Client: What is the target, and where is the site?

Consultant: It is an N-acetyltransferase from Ligilactobacillus saerimneri, possibly just one domain. The site spans strands, loops and helical residues, mixing hydrophobic and charged side chains. Every structure and binding effect here is computed, not measured.

Client: The target sequence is: MNFKHQGNNLHLCTPDGQLIASIGWISLPDVQAVVVERCWLRPGYDAQYLHTTMTTFFEHIVSQHLKILPLCPEMVTFLRHHPQGQELWLKKHTTLEES

The starting nanobody is: QVQLVESGGGLVQAGGSLRLSCAASGRTENILIFGWFRQAPGKEREIVGAIFDDVDITYYADSVRGRVTISRDYAQNTVYLQMNSLKPEDTAVYYCAAGDGRSYGSFRSQGYYKYWGQGTQVTVSS

Predicted structure:
């Protein structure tokens, strides 16, 4: 399995080039953030493939000192469950009593 | 269920300014993004810009960049579109839209947005 960066896309592919999972985003450079619009998994593949792809994407964004605005359901769920997801998810903290 | 109501449209001379308002009501706690769209006669509905809720981060289409500003009043639950240096080609019905993160597609596409207002007409005369 190979990760490929192509512009604002991160792809997980088989060695033969079949697309397994994909993350697509739009850069907002003026605010050091990316908007994640697409989290895709090929039908029939285990959800772990997409989760691994989102993890790789997250590490890339951390390394670039960027923040994330999730607009697709899978990235919203990922950030809610990631130990550092709150640090990278750009949103106002409304209360500190939220668990 | 979210209701959106636009206001502030009207007739303005080229070079003028206008502020549109979008009053949001209902269950808005799950809204991630508000968008402003416009539709000129005979054209497809197109994005003008968007504001990500809770953080006031904005996006603007190239055709309006530098001439418009989107802002959010949380106390009144209202989104504004300030338009300056208006041109006749800005004549359109302007729509407020809201997305809740349960749709797929680009936030720049009308298909992403679940909730829509009825629109307000802006007419820019030469």
């Amino acid at each position: 399995m190979n990760f490929k960066h192509q512009g604002n896309n991160l792809h997980l592919c088989t060695p033969d080039g079949q697309l397994i999972a994909s993350i697509g985003w739009i850069s907002l450079p003026d605010v050091q953030a990316v908007v994640v619009e697409r989290c895709w998994l090929r039908p029939g593949y285990d959800a772990q493939y997409l989760h691994t792809t989102m993890t790789t994407f997250f590490e890339h964004i951390v390394s670039q000192h960027l923040k994330i605005l999730p607009l697709c359901p899978e990235m919203v769920t990922f950030l809610r469950h990631h130990p550092q997801g709150q640090e990278l998810w750009l949103k106002k903290h409304t209360t500190l009593e939220e668990s | 269920q979210v209701q959106l109501v636009e206001s502030g449209g009207g007739l303005v001379q080229a070079g003028g300014s206008l502020r549109l308002s979008c009053a949001a009501s209902g269950r808005t706690e799950n809204i991630l993004i508000f968008g402003w769209f416009r539709q000129a006669p005979g054209k497809e509905r197109e994005i003008v810009g968007a504001i990500f809720d809770d953080v006031d981060i904005t996006y603007y289409a190239d055709s309006v960049r530098g001439r418009v500003t989107i802002s959010r009043d949380y106390a009144q639950n209202t989104v504004y579109l300030q338009m300056n240096s208006l041109k006749p080609e800005d004549t359109a019905v302007y729509y407020c839209a809201a997305g809740d993160g349960r749709s797929y597609g680009s936030f720049r596409s009308q298909g992403y947005y679940k909730y829509w207002g009825q629109g307000t007409q802006v007419t820019v005369s030469s």

Numbering runs sequentially along each chain, without an antibody scheme. The first round puts methionine in place of Ile57 and glycine in place of Ser106.

Consultant: Ile57, in CDR2, packs against the target's Val31, Leu69 and Leu90; Ser106, in CDR3, hydrogen-bonds to its Glu37. Predicted binding is reduced. No reliable pose emerges, and either mutation could be responsible. The starting design remains the reference, our best so far.

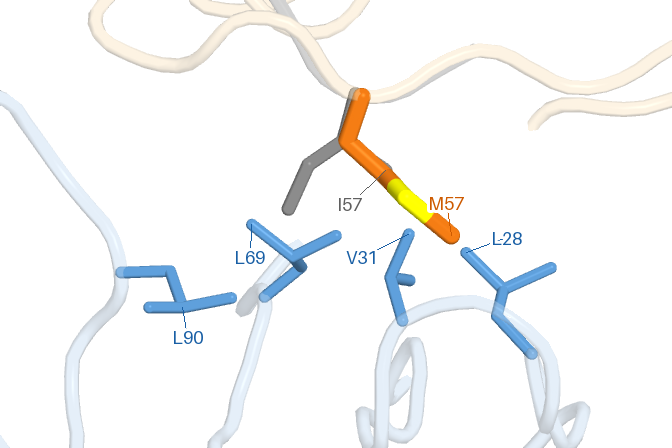
Methionine in place of Ile57, overlaid on the earlier pose near target Leu28, Val31, Leu69 and Leu90 (old side chain gray, new orange, target blue). In every panel, a dashed line is a polar contact in that particular model; the text goes by what most predictions agree on, which may be fewer bonds.

Client: What about arginine in place of Tyr104?

Consultant: This CDR3 tyrosine rests on the target's Pro73 and hydrogen-bonds to its Glu74. The variant outperforms in silico and becomes the reference. Arginine keeps the proline contact and forms a salt bridge with Glu74. Charge pairing probably outweighs the binder's Ile57 losing its packing on Leu69 and Leu90.

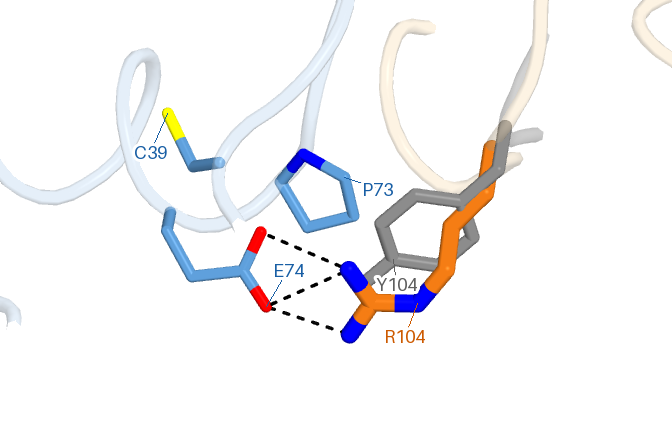
Arginine in place of Tyr104, with target Cys39, Pro73 and Glu74.

Client: And proline in place of Gly105?

Consultant: Gly105 only grazes the target's Glu37. Predicted affinity decreases sharply, and no dependable pose is found. Proline may forbid a backbone shape that CDR3 needs.

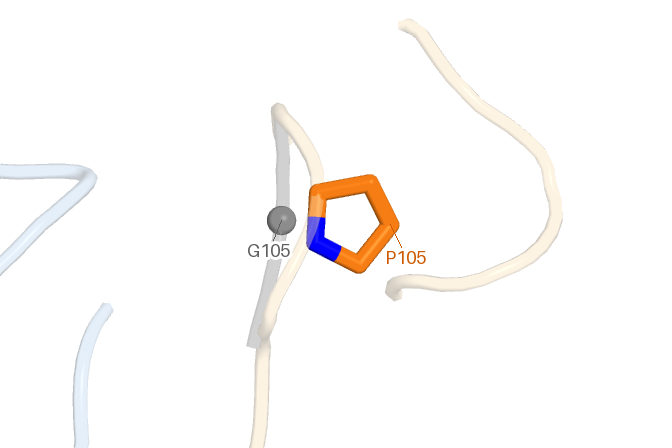
Proline in place of Gly105, overlaid on the earlier pose.

Client: Next, isoleucine in place of Phe34 and tryptophan in place of Asp53?

Consultant: Neither Phe34 in CDR1 nor Asp53 in CDR2 steadily touches the target. The pair is computed to be favorable and joins the reference. The new residues make no steady contact either, so contacts don't explain the gain.

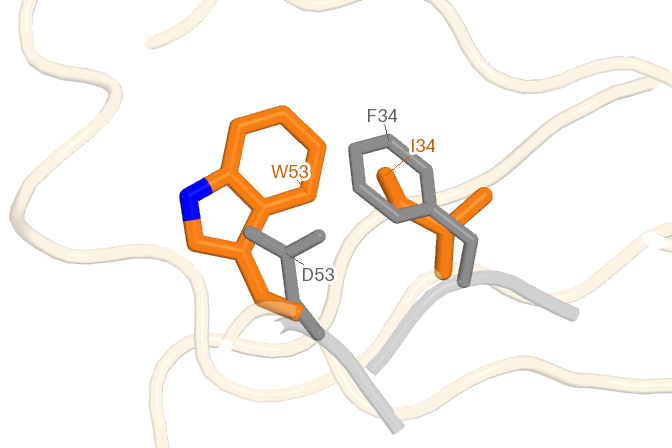
Isoleucine in place of Phe34 and tryptophan in place of Asp53.

Client: How does valine in place of Ile57 fare?

Consultant: In the current reference, Ile57 again lies against the target's Val31, Leu69 and Leu90. This is a much poorer predicted binder. Valine retains only Val31, and is probably one carbon too short to cover the hydrophobic patch.

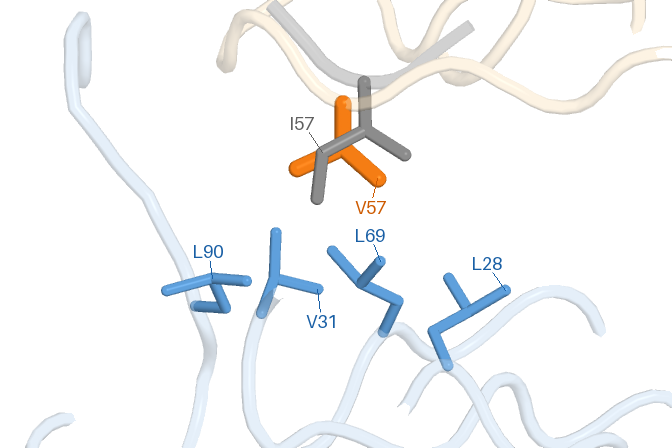
Valine in place of Ile57, with target Leu28, Val31, Leu69 and Leu90.

Client: Phenylalanine in place of Arg102, with proline in place of Arg104?

Consultant: Arg102 brushes the target's Pro73, while Arg104 pairs with its Glu74. The variant underperforms badly in silico. Phenylalanine settles against Pro73 and the binder's Arg108 gains packing on target Ile26, but position 104 loses steady contact. The missing salt bridge or a stiffened loop may be the cost.

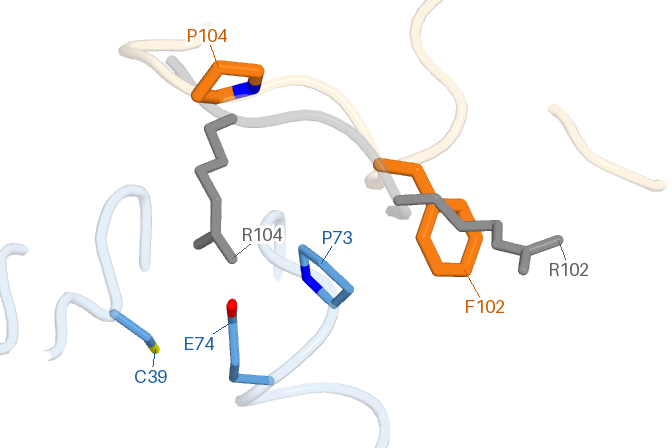
Phenylalanine in place of Arg102 and proline in place of Arg104, with target Cys39, Pro73 and Glu74.

Client: Suppose valine in place of Ile57 comes with glycine in place of Arg104?

Consultant: Those residues hold the target's Val31, Leu69 and Leu90 patch and its Glu74, respectively. Predicted binding is greatly reduced. Valine misses Leu90, and glycine has no steady partner. Since valine alone is already costly, glycine's share is unclear.

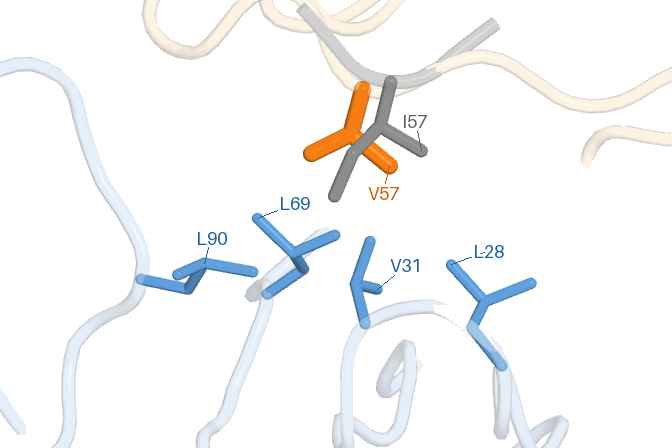
Valine in place of Ile57, with target Leu28, Val31, Leu69 and Leu90.

Client: Glycine in place of Ser103 and asparagine in place of Gly105?

Consultant: Ser103 skims the target's Leu71, Cys72 and Pro73, and Gly105 its Glu37. The combination is computed to be unfavorable. Position 103 loses its light contacts, while asparagine still only grazes Glu37. An altered loop shape is a possible cause.

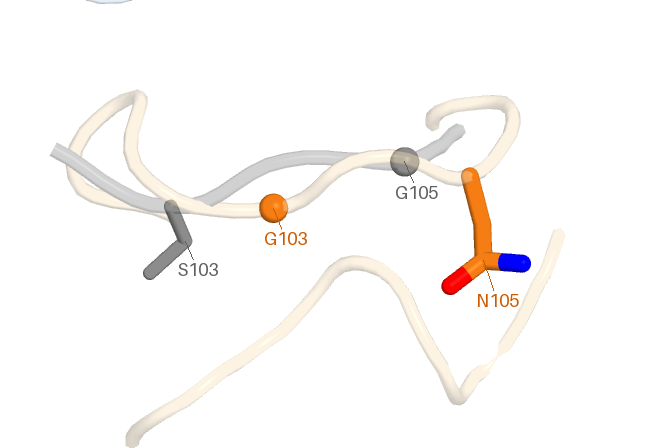
Glycine in place of Ser103 and asparagine in place of Gly105.

Client: What happens with phenylalanine in place of Gly101 and lysine in place of Ser106?

Consultant: Gly101, in CDR3, lightly touches the target's Leu71, Cys72, Pro73 and Val76; Ser106 hydrogen-bonds to its Glu37. Predicted affinity increases greatly, making this the reference. Phenylalanine brushes Cys72, Pro73, Val76 and Arg80, and lysine packs against Glu37. The binder's Asp54 gains packing on target Lys91, while its Arg108 loses a salt bridge to Glu37. Extra surface coverage and a positive charge beside the glutamate may help, but neither mutation is isolated.

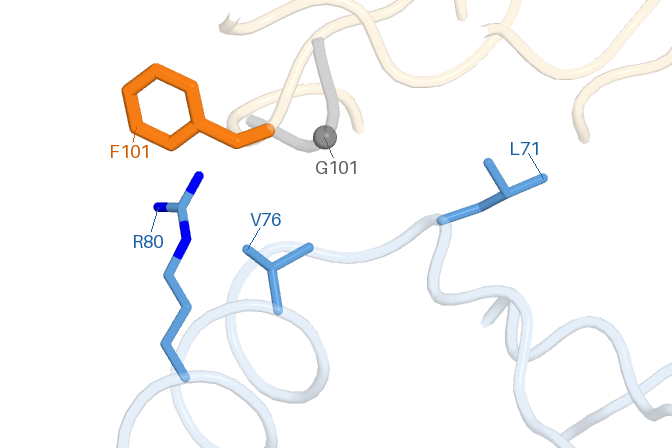
Phenylalanine in place of Gly101, with target Leu71, Val76 and Arg80.

Client: Then asparagine in place of Asp54 and serine in place of Tyr112?

Consultant: Asp54, in CDR2, leans on the target's Lys91 and shares a backbone hydrogen bond with its Lys92. Tyr112, in CDR3, packs against target Leu71 and hydrogen-bonds to its backbone. The variant falls far behind in silico, with no trustworthy pose. Losing a negative charge near two lysines could matter, as could losing tyrosine's ring and reach.

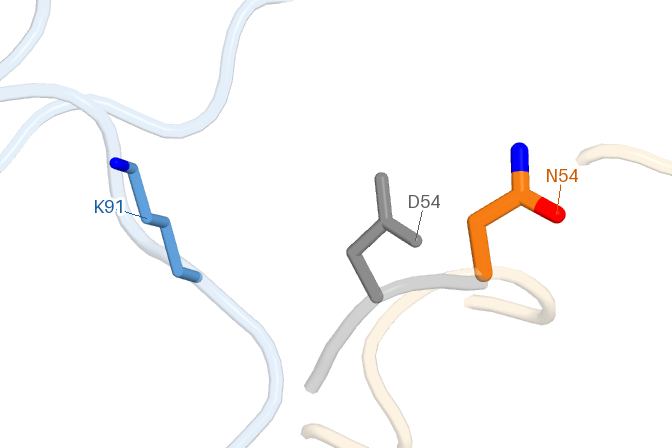
Asparagine in place of Asp54, with target Lys91.

Client: Aspartate in place of Ser103?

Consultant: That serine sits lightly against the target's Leu71, Cys72 and Pro73. The mutation is computed to be strongly unfavorable. The pose is uncertain; a larger, charged group may fit poorly beside this largely nonpolar stretch.

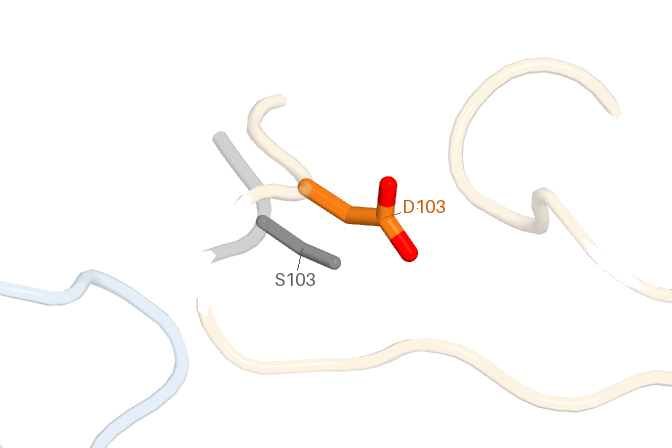
Aspartate in place of Ser103.

Client: And asparagine in place of Ser103?

Consultant: The serine's light contacts are the same three. Predicted affinity decreases steeply. Asparagine keeps them, and the binder's Ile57 and Phe107 gain packing on target Leu69 and Val35. However, its Asp54 loses target Lys91 and Lys92, and its Asp56 loses a salt bridge to Lys92. Since asparagine is neutral, size or loop geometry probably matters beyond charge.

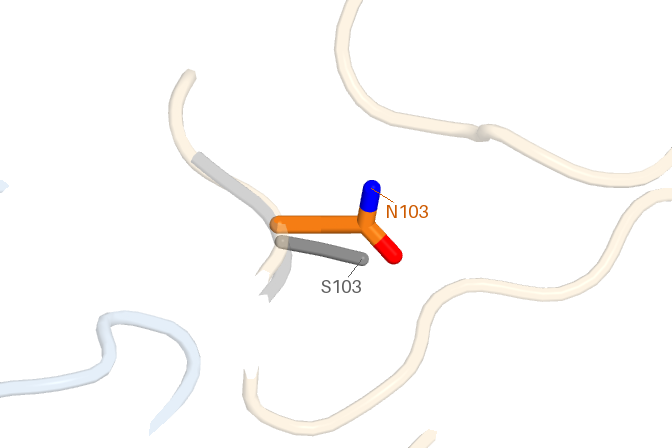
Asparagine in place of Ser103.

Client: Serine in place of Arg102, together with glutamate in place of Ser103?

Consultant: Both residues graze the target's Pro73, and Ser103 also its Leu71 and Cys72. The result is a far poorer predicted binder, lacking a reliable pose. That fits limited room at 103, though losing arginine may contribute.

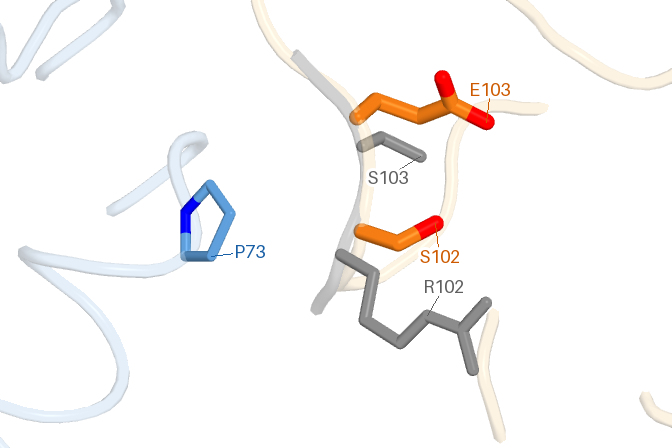
Serine in place of Arg102 and glutamate in place of Ser103, with target Pro73.

Client: Threonine in place of Ile57 and serine in place of Lys106?

Consultant: Ile57 now packs against the target's Val31 and Leu90, and Lys106 against its Glu37. Predicted binding is much reduced. Serine recovers its hydrogen bond to Glu37, but threonine merely skims Leu28, Val31, Leu69 and Leu90. The binder's Val55 and Phe107 gain packing on target Leu90 and Val35, while its Asp54 loses target Lys91. Weaker hydrophobic cover and the lost charge are both plausible causes.

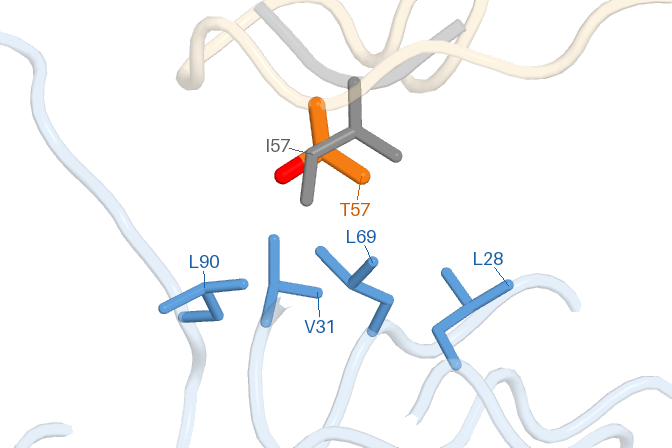
Threonine in place of Ile57, with target Leu28, Val31, Leu69 and Leu90.

Client: What about glutamate in place of Phe52?

Consultant: This CDR2 ring lies on the target's Val35, Leu69 and Leu71. The variant underperforms heavily in silico, and no dependable pose emerges. A carboxylate is probably a poor substitute for a ring on such a hydrophobic surface.

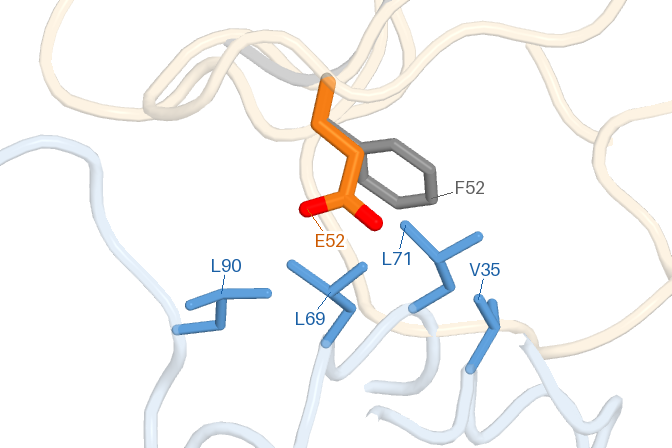
Glutamate in place of Phe52, overlaid on the earlier pose with target Val35, Leu69, Leu71 and Leu90.

Client: And valine in place of Phe52, with asparagine in place of Asp54?

Consultant: Phe52 covers those same three residues, and Asp54 engages the target's Lys91 and Lys92. Predicted affinity decreases markedly. Valine reaches only Leu69, and asparagine keeps the Lys92 backbone bond but loses Lys91. The binder's Ile33 slips off target Leu71, although its Arg108 regains the Glu37 salt bridge. Hydrophobicity without bulk may be insufficient at 52, but the mutations cannot be separated.

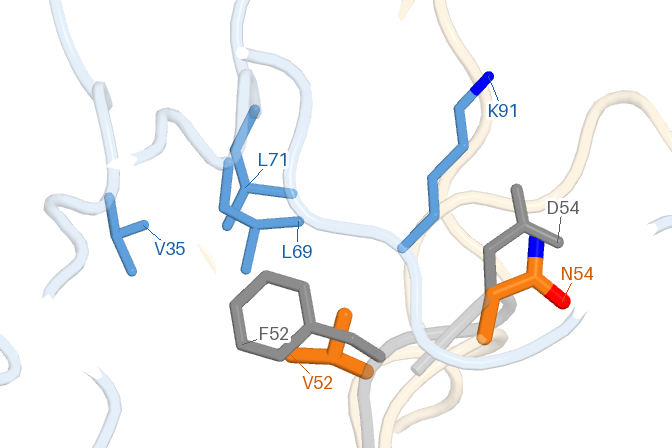
Valine in place of Phe52 and asparagine in place of Asp54, with target Val35, Leu69, Leu71 and Lys91.

Client: Which design is best overall?

Consultant: The reference from round nine, carrying Ile34, Trp53, Phe101, Arg104 and Lys106. It is a far better predicted binder than the start, with a confidently modelled interface.

Its sequence is: QVQLVESGGGLVQAGGSLRLSCAASGRTENILIIGWFRQAPGKEREIVGAIFWDVDITYYADSVRGRVTISRDYAQNTVYLQMNSLKPEDTAVYYCAAGDFRSRGKFRSQGYYKYWGQGTQVTVSS

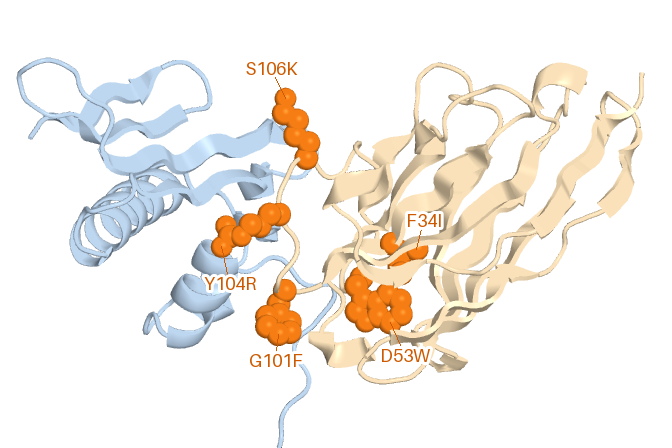
The final complex, with target pale blue, binder pale orange and side chains that differ from the start as orange spheres.

Client: So what does this target want from a binder?

Consultant: The predictions favor hydrophobic cover around the target's Leu71, supplied by the binder's Leu32, Ile33, Phe52, Phe107 and Tyr112. They favor a large ring at 52, and isoleucine at 57 against target Val31 and Leu90.

Around that core, they favor complementary charges: the binder's Arg104 with target Glu74, probably Lys106 beside target Glu37, and Asp54 and Asp56 by target Lys91 and Lys92. Hydrogen bonds from Asp54's backbone, Phe107's backbone and Tyr112 add to the modelled interface. Ile34, Trp53 and Phe101 are supported only as members of paired mutations.

They favor keeping Ser103 and Gly105 small despite their sparse contacts. By these predictions, avoid larger residues at 103, proline at 105, a shorter side chain at 57 and negative charge at 52.